User: The target is a PARP-type domain-containing protein from unclassified Candidatus Rokubacteria.

Target sequence: MDLQALLLLIRDKLQDGRLPYESIARVWSSPSDGETCDACETRIAKDQSVTEVTLAGDSRGGAAIPFHVVCFQLWDAERRAV

Starting antibody Fv, numbered sequentially along each chain: VH: EVQLQESGPSLVKPSQTLSLTCSVTGDSITGDHWSWIRKFPGNKLEYMGYIKDTGTAHYHPSLKSRISITRDTSKNQHYLQLSSVTTEDTATYYCANKDLEYWGEGTLVTVSA VL: DIVLTQSPATLSVTPGDSVSLSCRASQSVLFVLHWYQQKSHESPRLLIKYAKDLESGIPSRFSGSGSGTDFTLSINSVETEDFGMYFCQQSNNWPQTFGGGTKLEIK

Predicted structure:
Amino acid sequence: MDLQALLLLIRDKLQDGRLPYESIARVWSSPSDGETCDACETRIAKDQSVTEVTLAGDSRGGAAIPFHVVCFQLWDAERRAV
Amino acid sequence: EVQLQESGPSLVKPSQTLSLTCSVTGDSITGDHWSWIRKFPGNKLEYMGYIKDTGTAHYHPSLKSRISITRDTSKNQHYLQLSSVTTEDTATYYCANKDLEYWGEGTLVTVSA
Amino acid sequence: DIVLTQSPATLSVTPGDSVSLSCRASQSVLFVLHWYQQKSHESPRLLIKYAKDLESGIPSRFSGSGSGTDFTLSINSVETEDFGMYFCQQSNNWPQTFGGGTKLEIK
């Protein structure tokens, strides 16, 4: 998926609530265990890093939200622009 | 209140395996990740690795060939094993939670012939 | 690995002085930078998380600022209990890394 298509997907998911606007409580990066990225909806390969985010609110019940590194950066930037 | 306490031998010979236990008391061990950190003489801190609630562990790349972090959830304990130690592994070893909010008291391990 | 460079290595002050401690990252860590205090014979204590968020129970004379590669821990009117080591730590990139520390000591 090219960068422009990814950005549009993230914007759509923010608008319809599939991605959160809430403040971040925690950020943690680690080697991937094969998580699925919440932004692009594709698996994070085990030779890549995952960035996991926990929200300050409880809309996700405190569950970690996994992202590709690039997807996290785009999501963080787009949610702040609102 | 969460409390962590390291235990294990304070003296280990070169080429042996360093083995430490972290005992966690208080509210909860579940839903968190548990870390090992060490502080060398000279105040250098190194994040050694952690074990997830799922039992999966991730290690600092420089230690990957000789480190193991495991747990026993029924005892509320997690463990560090570091094989083939040298004098350069002399350090104070700490256990902590994922966000490094709660630290154990630390235990000095000296590697000496 | 991300290298965190703290300066100065040692800072000698009189109680009541205000001080700033620097942490510079070898590449951007966004806002994911934390500050710890460690006094002699004690474990590290979290002071500031995510560059600027004061941890519960930490006195308001402590504050943090910065983003990207340049971060500052400020102590307004140092008290005798504040002397010790201060470390920055990043968790934006694996592996997490610590700075080399700044020793805050009495003049």

Every structure and outcome here is a computed prediction, not a laboratory measurement.

What does heavy H58R with light Y50W+N92S do?

Reply: Heavy H58 packs on target P31 and hydrogen-bonds to D33. Light Y50 touches target R26 and bonds to V27's backbone, while light N92 has a backbone hydrogen bond to target S29. The design is expected to be a much weaker binder. No reliable pose emerges, so the responsible mutation is unclear.

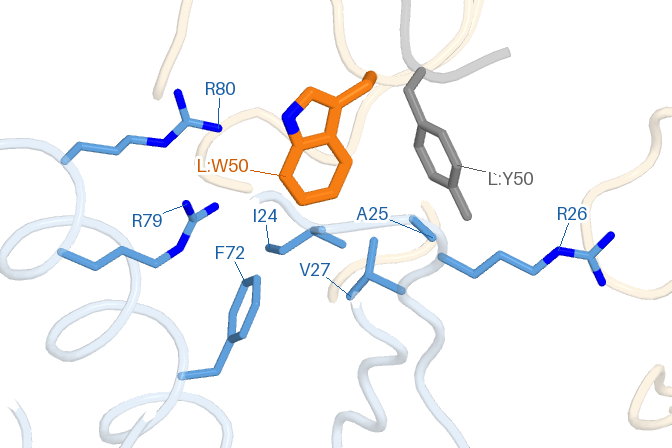
Light Y50W near target R26 and V27, with the old side chain gray, the new one orange and target residues blue. Throughout, dashed lines are the polar contacts of just the one model drawn; the text counts only contacts that most of the models share.

User: What about heavy K52S with light L30R+N93D?

Reply: Heavy K52 forms salt bridges with target D33 and E35, light L30 rests on target F72, and light N93 grazes target S29. Together, the mutations are predicted to impair binding severely. The antibody's placement becomes uncertain, leaving no contacts to interpret.

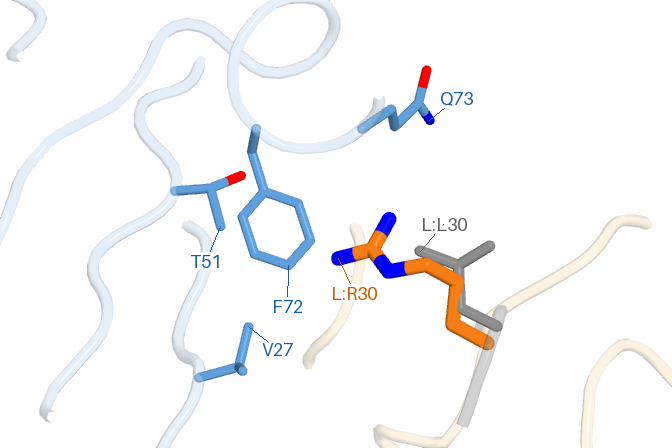
Light L30R with target V27, T51, F72 and Q73.

User: And heavy K52Y alone?

Reply: This gives up the same salt bridges to target D33 and E35. Predicted binding is about unchanged. The tyrosine only brushes target S30, D33 and E52, while light L30 gains contact with target Q73 and light S91 with target W28. The bridges may be dispensable, or those gains may compensate.

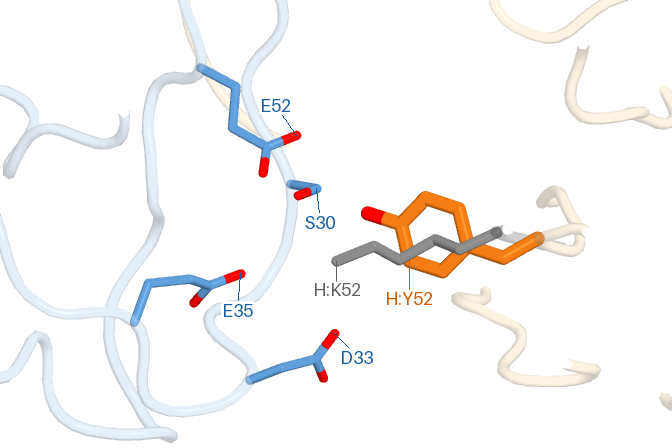
Heavy K52Y with target S30, D33, E35 and E52.

User: What happens with heavy K98L?

Reply: This CDR-H3 lysine lies against target W28. Leucine is predicted to improve binding greatly, and the design becomes the running best. It packs on both W28 and R26 of the target. Heavy D32 gains a salt bridge to R26, light L30 reaches target Q73, and light W94 adds target S29. Removing a positive charge beside an arginine, while keeping a nonpolar surface for the tryptophan, probably explains the gain.

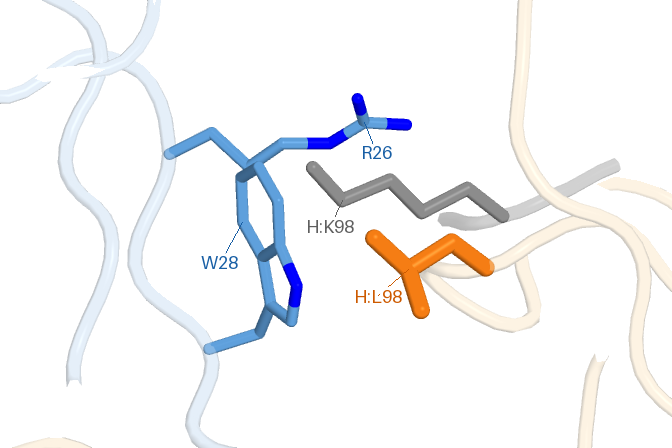
Heavy K98L with target R26 and W28.

User: With that carried forward, how does light F31R fare?

Reply: Light F31, in CDR-L1, packs on target V27 and F72. Arginine makes for a far weaker expected binder. It leaves those hydrophobic partners and lies against target R80, so lost packing and charge repulsion are both likely causes.

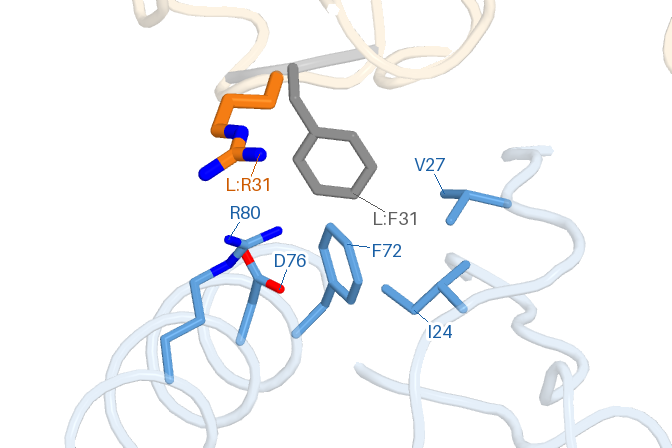
Light F31R with target V27, F72, D76 and R80.

User: What about heavy L98Y with light S91Y+W94H?

Reply: Heavy L98 touches target R26 and W28. In CDR-L3, light S91 pairs backbone to backbone with target S29, and light W94 covers target S29, S30 and P31. The combination is predicted to impair binding sharply. It yields no trustworthy pose, and the effects cannot be separated.

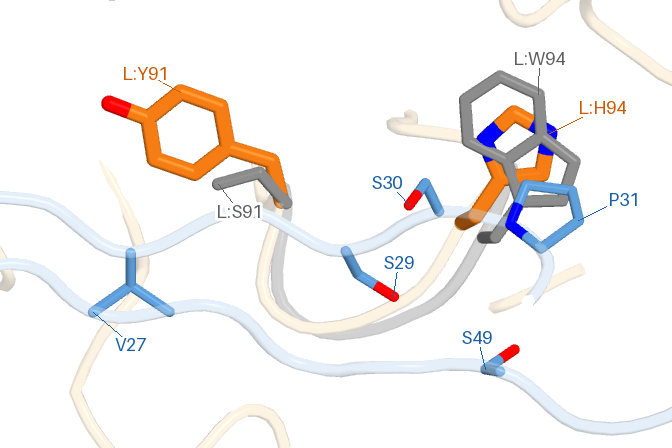
Light S91Y+W94H with target V27, S29, S30 and P31.

User: And heavy Y50W+L98F with light F31W?

Reply: Heavy Y50 packs on and hydrogen-bonds to target S30, heavy L98 meets target R26 and W28, and light F31 meets target V27 and F72. Binding is expected to match the running best, which stays. Light W31 spreads over target I24, V27, D76 and R80 and hydrogen-bonds to D76. However, heavy W50 loses the bond to S30, and heavy F98 retains only W28. Gains and losses may cancel.

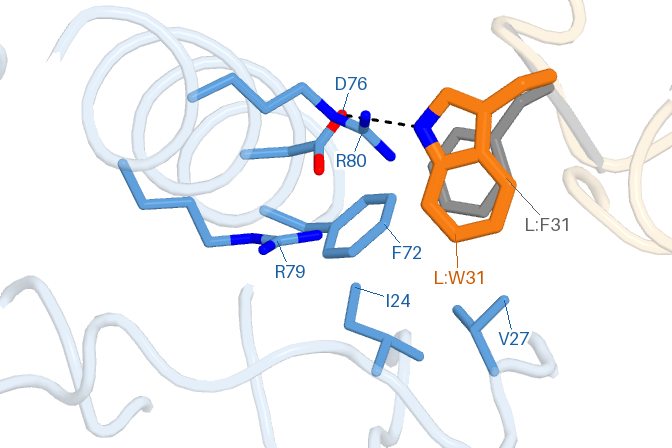
Light F31W with target I24, V27, F72, D76 and R80.

User: What does heavy H33L with light N93S+Q96D do?

Reply: Heavy H33 sits against target W28, while light N93 and Q96 only skim target S29. The prediction shows little change in binding. The replacements make much the same contacts, though light L30 loses target Q73. Leucine apparently substitutes adequately against W28, and the light-chain positions seem peripheral.

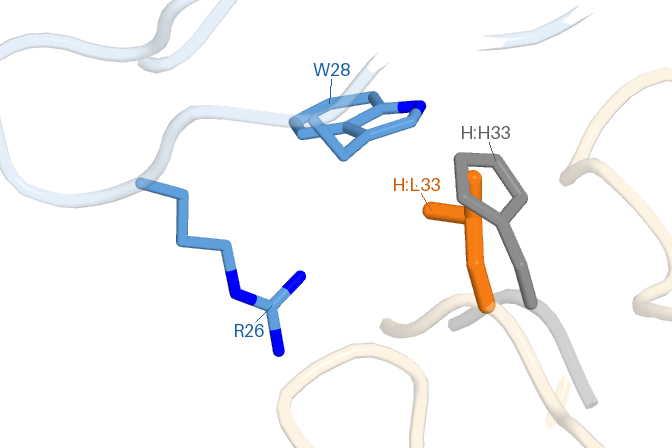
Heavy H33L with target R26 and W28.

User: How about heavy T56S with light F31G+W94F?

Reply: Heavy T56 grazes target D33, light F31 packs on target V27 and F72, and light W94 spans target S29 to P31. A much weaker binder is expected. Heavy S56 still grazes D33, but light G31 holds no lasting contact, light F94 loses S29, and light L30 loses target Q73. Shrinking the two aromatic residues probably costs packing, though neither mutation is isolated.

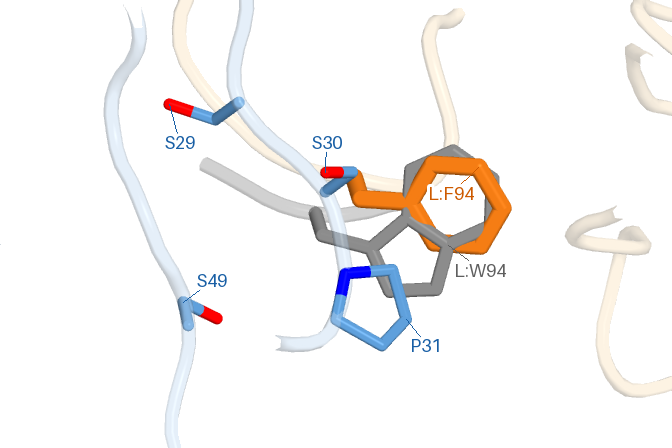
Light W94F with target S29, S30, P31 and S49.

User: And light N92L?

Reply: Light N92 hydrogen-bonds to target S29 through its backbone. Predicted binding holds about level, so the mutation is not kept. The bond survives, as backbone bonds can when side chains change. Leucine also reaches target F72, without evident benefit.

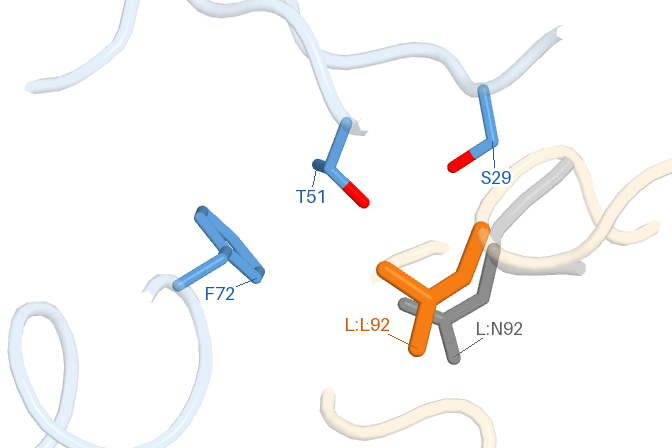
Light N92L with target S29, T51 and F72.

User: What does light W94H do by itself?

Reply: The tryptophan lies across target S29, S30 and P31. Histidine is predicted to impair binding. Like phenylalanine, it keeps S30 and P31 but loses S29, suggesting that this stretch needs the larger ring system. This may account for part of the loss in the earlier design containing it.

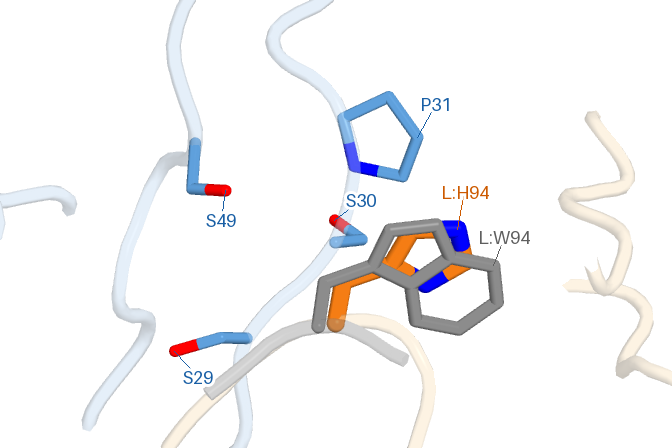
Light W94H with target S29, S30, P31 and S49.

User: What about light S91F?

Reply: Light S91 shares a backbone hydrogen bond with target S29. Expected binding is essentially the same, and the running best stands. Phenylalanine preserves the bond and adds packing on target W28, so there seems to be room for a ring, but little reward.

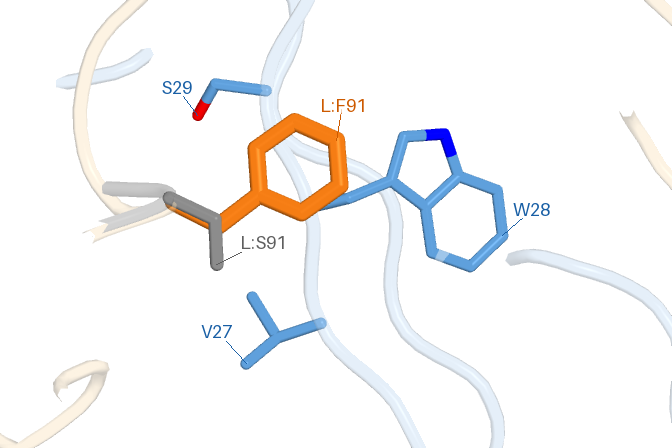
Light S91F with target V27, W28 and S29.

User: And light L30N?

Reply: Light L30 rests on F72 and Q73 in a target helix. With asparagine, the design is expected to be a weaker binder. Only Q73 stays in contact, probably because a polar amide is a poor partner for the ring of F72.

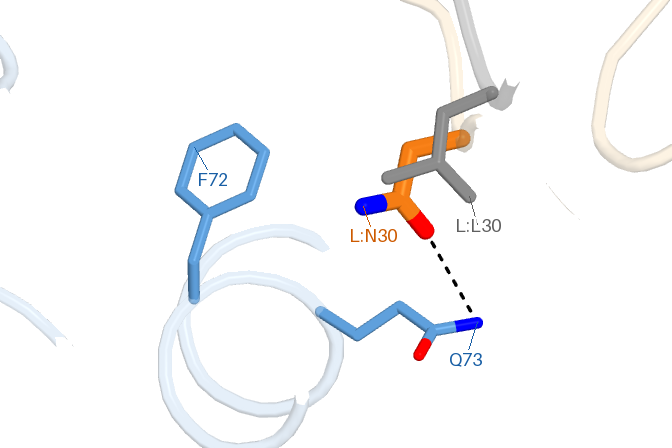
Light L30N with target F72 and Q73.

User: What happens with heavy D99V and light F31W+S91D?

Reply: Heavy D99 packs on and forms a salt bridge with target R26, light F31 contacts target V27 and F72, and light S91 has its backbone bond to target S29. These mutations are predicted to improve binding, giving a new running best.

Light W31 keeps V27 and F72, adds target I24, and hydrogen-bonds to target D76. Light D91 packs on target W28 and adds hydrogen bonds to S29's side chain and backbone, while light W94 gains backbone bonds to target S29 and S49. Heavy V99 touches R26 without the salt bridge. Also lost are heavy Y50's bond to target S30, heavy K52's bridge to target E35 and heavy L98's packing on R26. The light-chain gains plausibly outweigh these losses, but no single mutation can be credited.

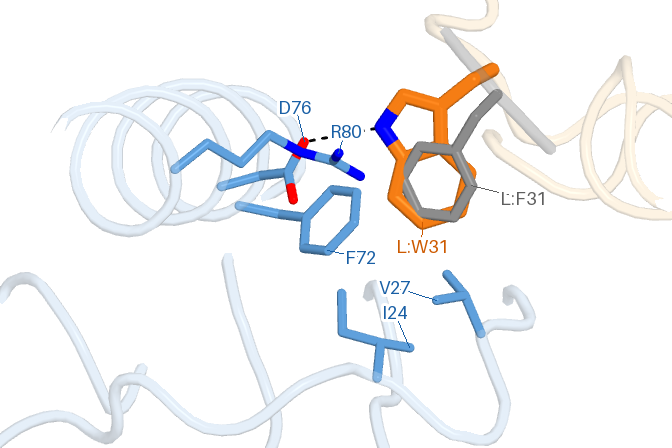
Light F31W with target I24, V27, F72, D76 and R80.

User: From there, what about heavy H33W+K52R with light N92L?

Reply: Heavy H33 packs on target W28, heavy K52 now has no stable contact, and light N92 only brushes target S29, S49, T51, V69 and F72. The result is expected to be a stronger binder and becomes the running best. Heavy W33 stays on W28, heavy R52 forms a salt bridge with target E52, and light L92 packs on V69 and F72 with a backbone bond to T51. Light N92L alone was neutral earlier, so the gain may come from the heavy-chain mutations or from its changed surroundings.

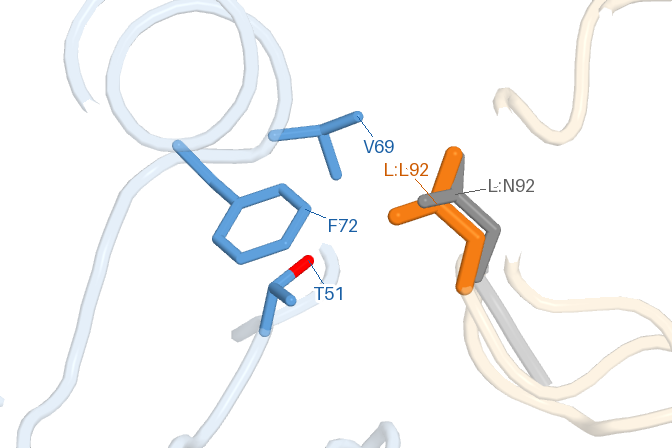
Light N92L with target T51, V69 and F72.

User: Which design is best overall, and what does this target want?

Reply: That last design, which carries heavy H33W+K52R+K98L+D99V and light F31W+S91D+N92L. It has a confidently modelled interface and is expected to be a far stronger binder than the start.

Its sequence is: VH: EVQLQESGPSLVKPSQTLSLTCSVTGDSITGDWWSWIRKFPGNKLEYMGYIRDTGTAHYHPSLKSRISITRDTSKNQHYLQLSSVTTEDTATYYCANLVLEYWGEGTLVTVSA VL: DIVLTQSPATLSVTPGDSVSLSCRASQSVLWVLHWYQQKSHESPRLLIKYAKDLESGIPSRFSGSGSGTDFTLSINSVETEDFGMYFCQQDLNWPQTFGGGTKLEIK

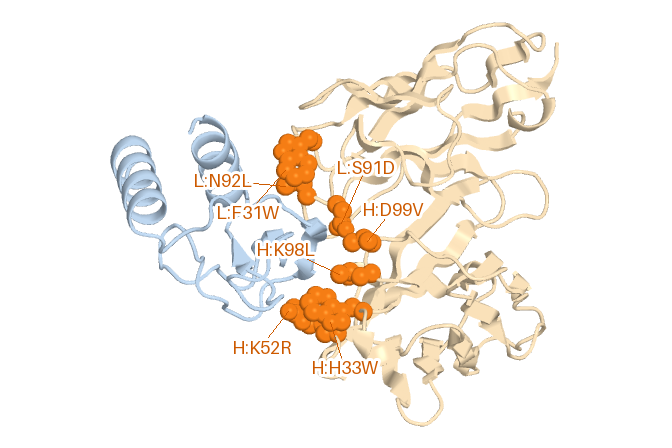
The whole final complex, with the target pale blue, the binder pale orange and side chains that differ from the start as orange spheres.

The predictions favor nonpolar packing along the target strand around W28, most clearly with leucine at heavy 98, and with acidic heavy D32 and E101 pairing with target R26. Light 94 suits tryptophan across target S29 to P31, and light Y50 bonds to target V27's backbone. Near target V27 and F72, the predictions favor a large aromatic at light 31 and a hydrophobic residue at light 30. Heavy W33 and R52 and light W31, D91 and L92 are supported only in combinations.

They argue against positive charge at heavy 98 or light 31, beside target R26 and R80, against a smaller ring at light 94, and against a polar side chain at light 30 facing target F72.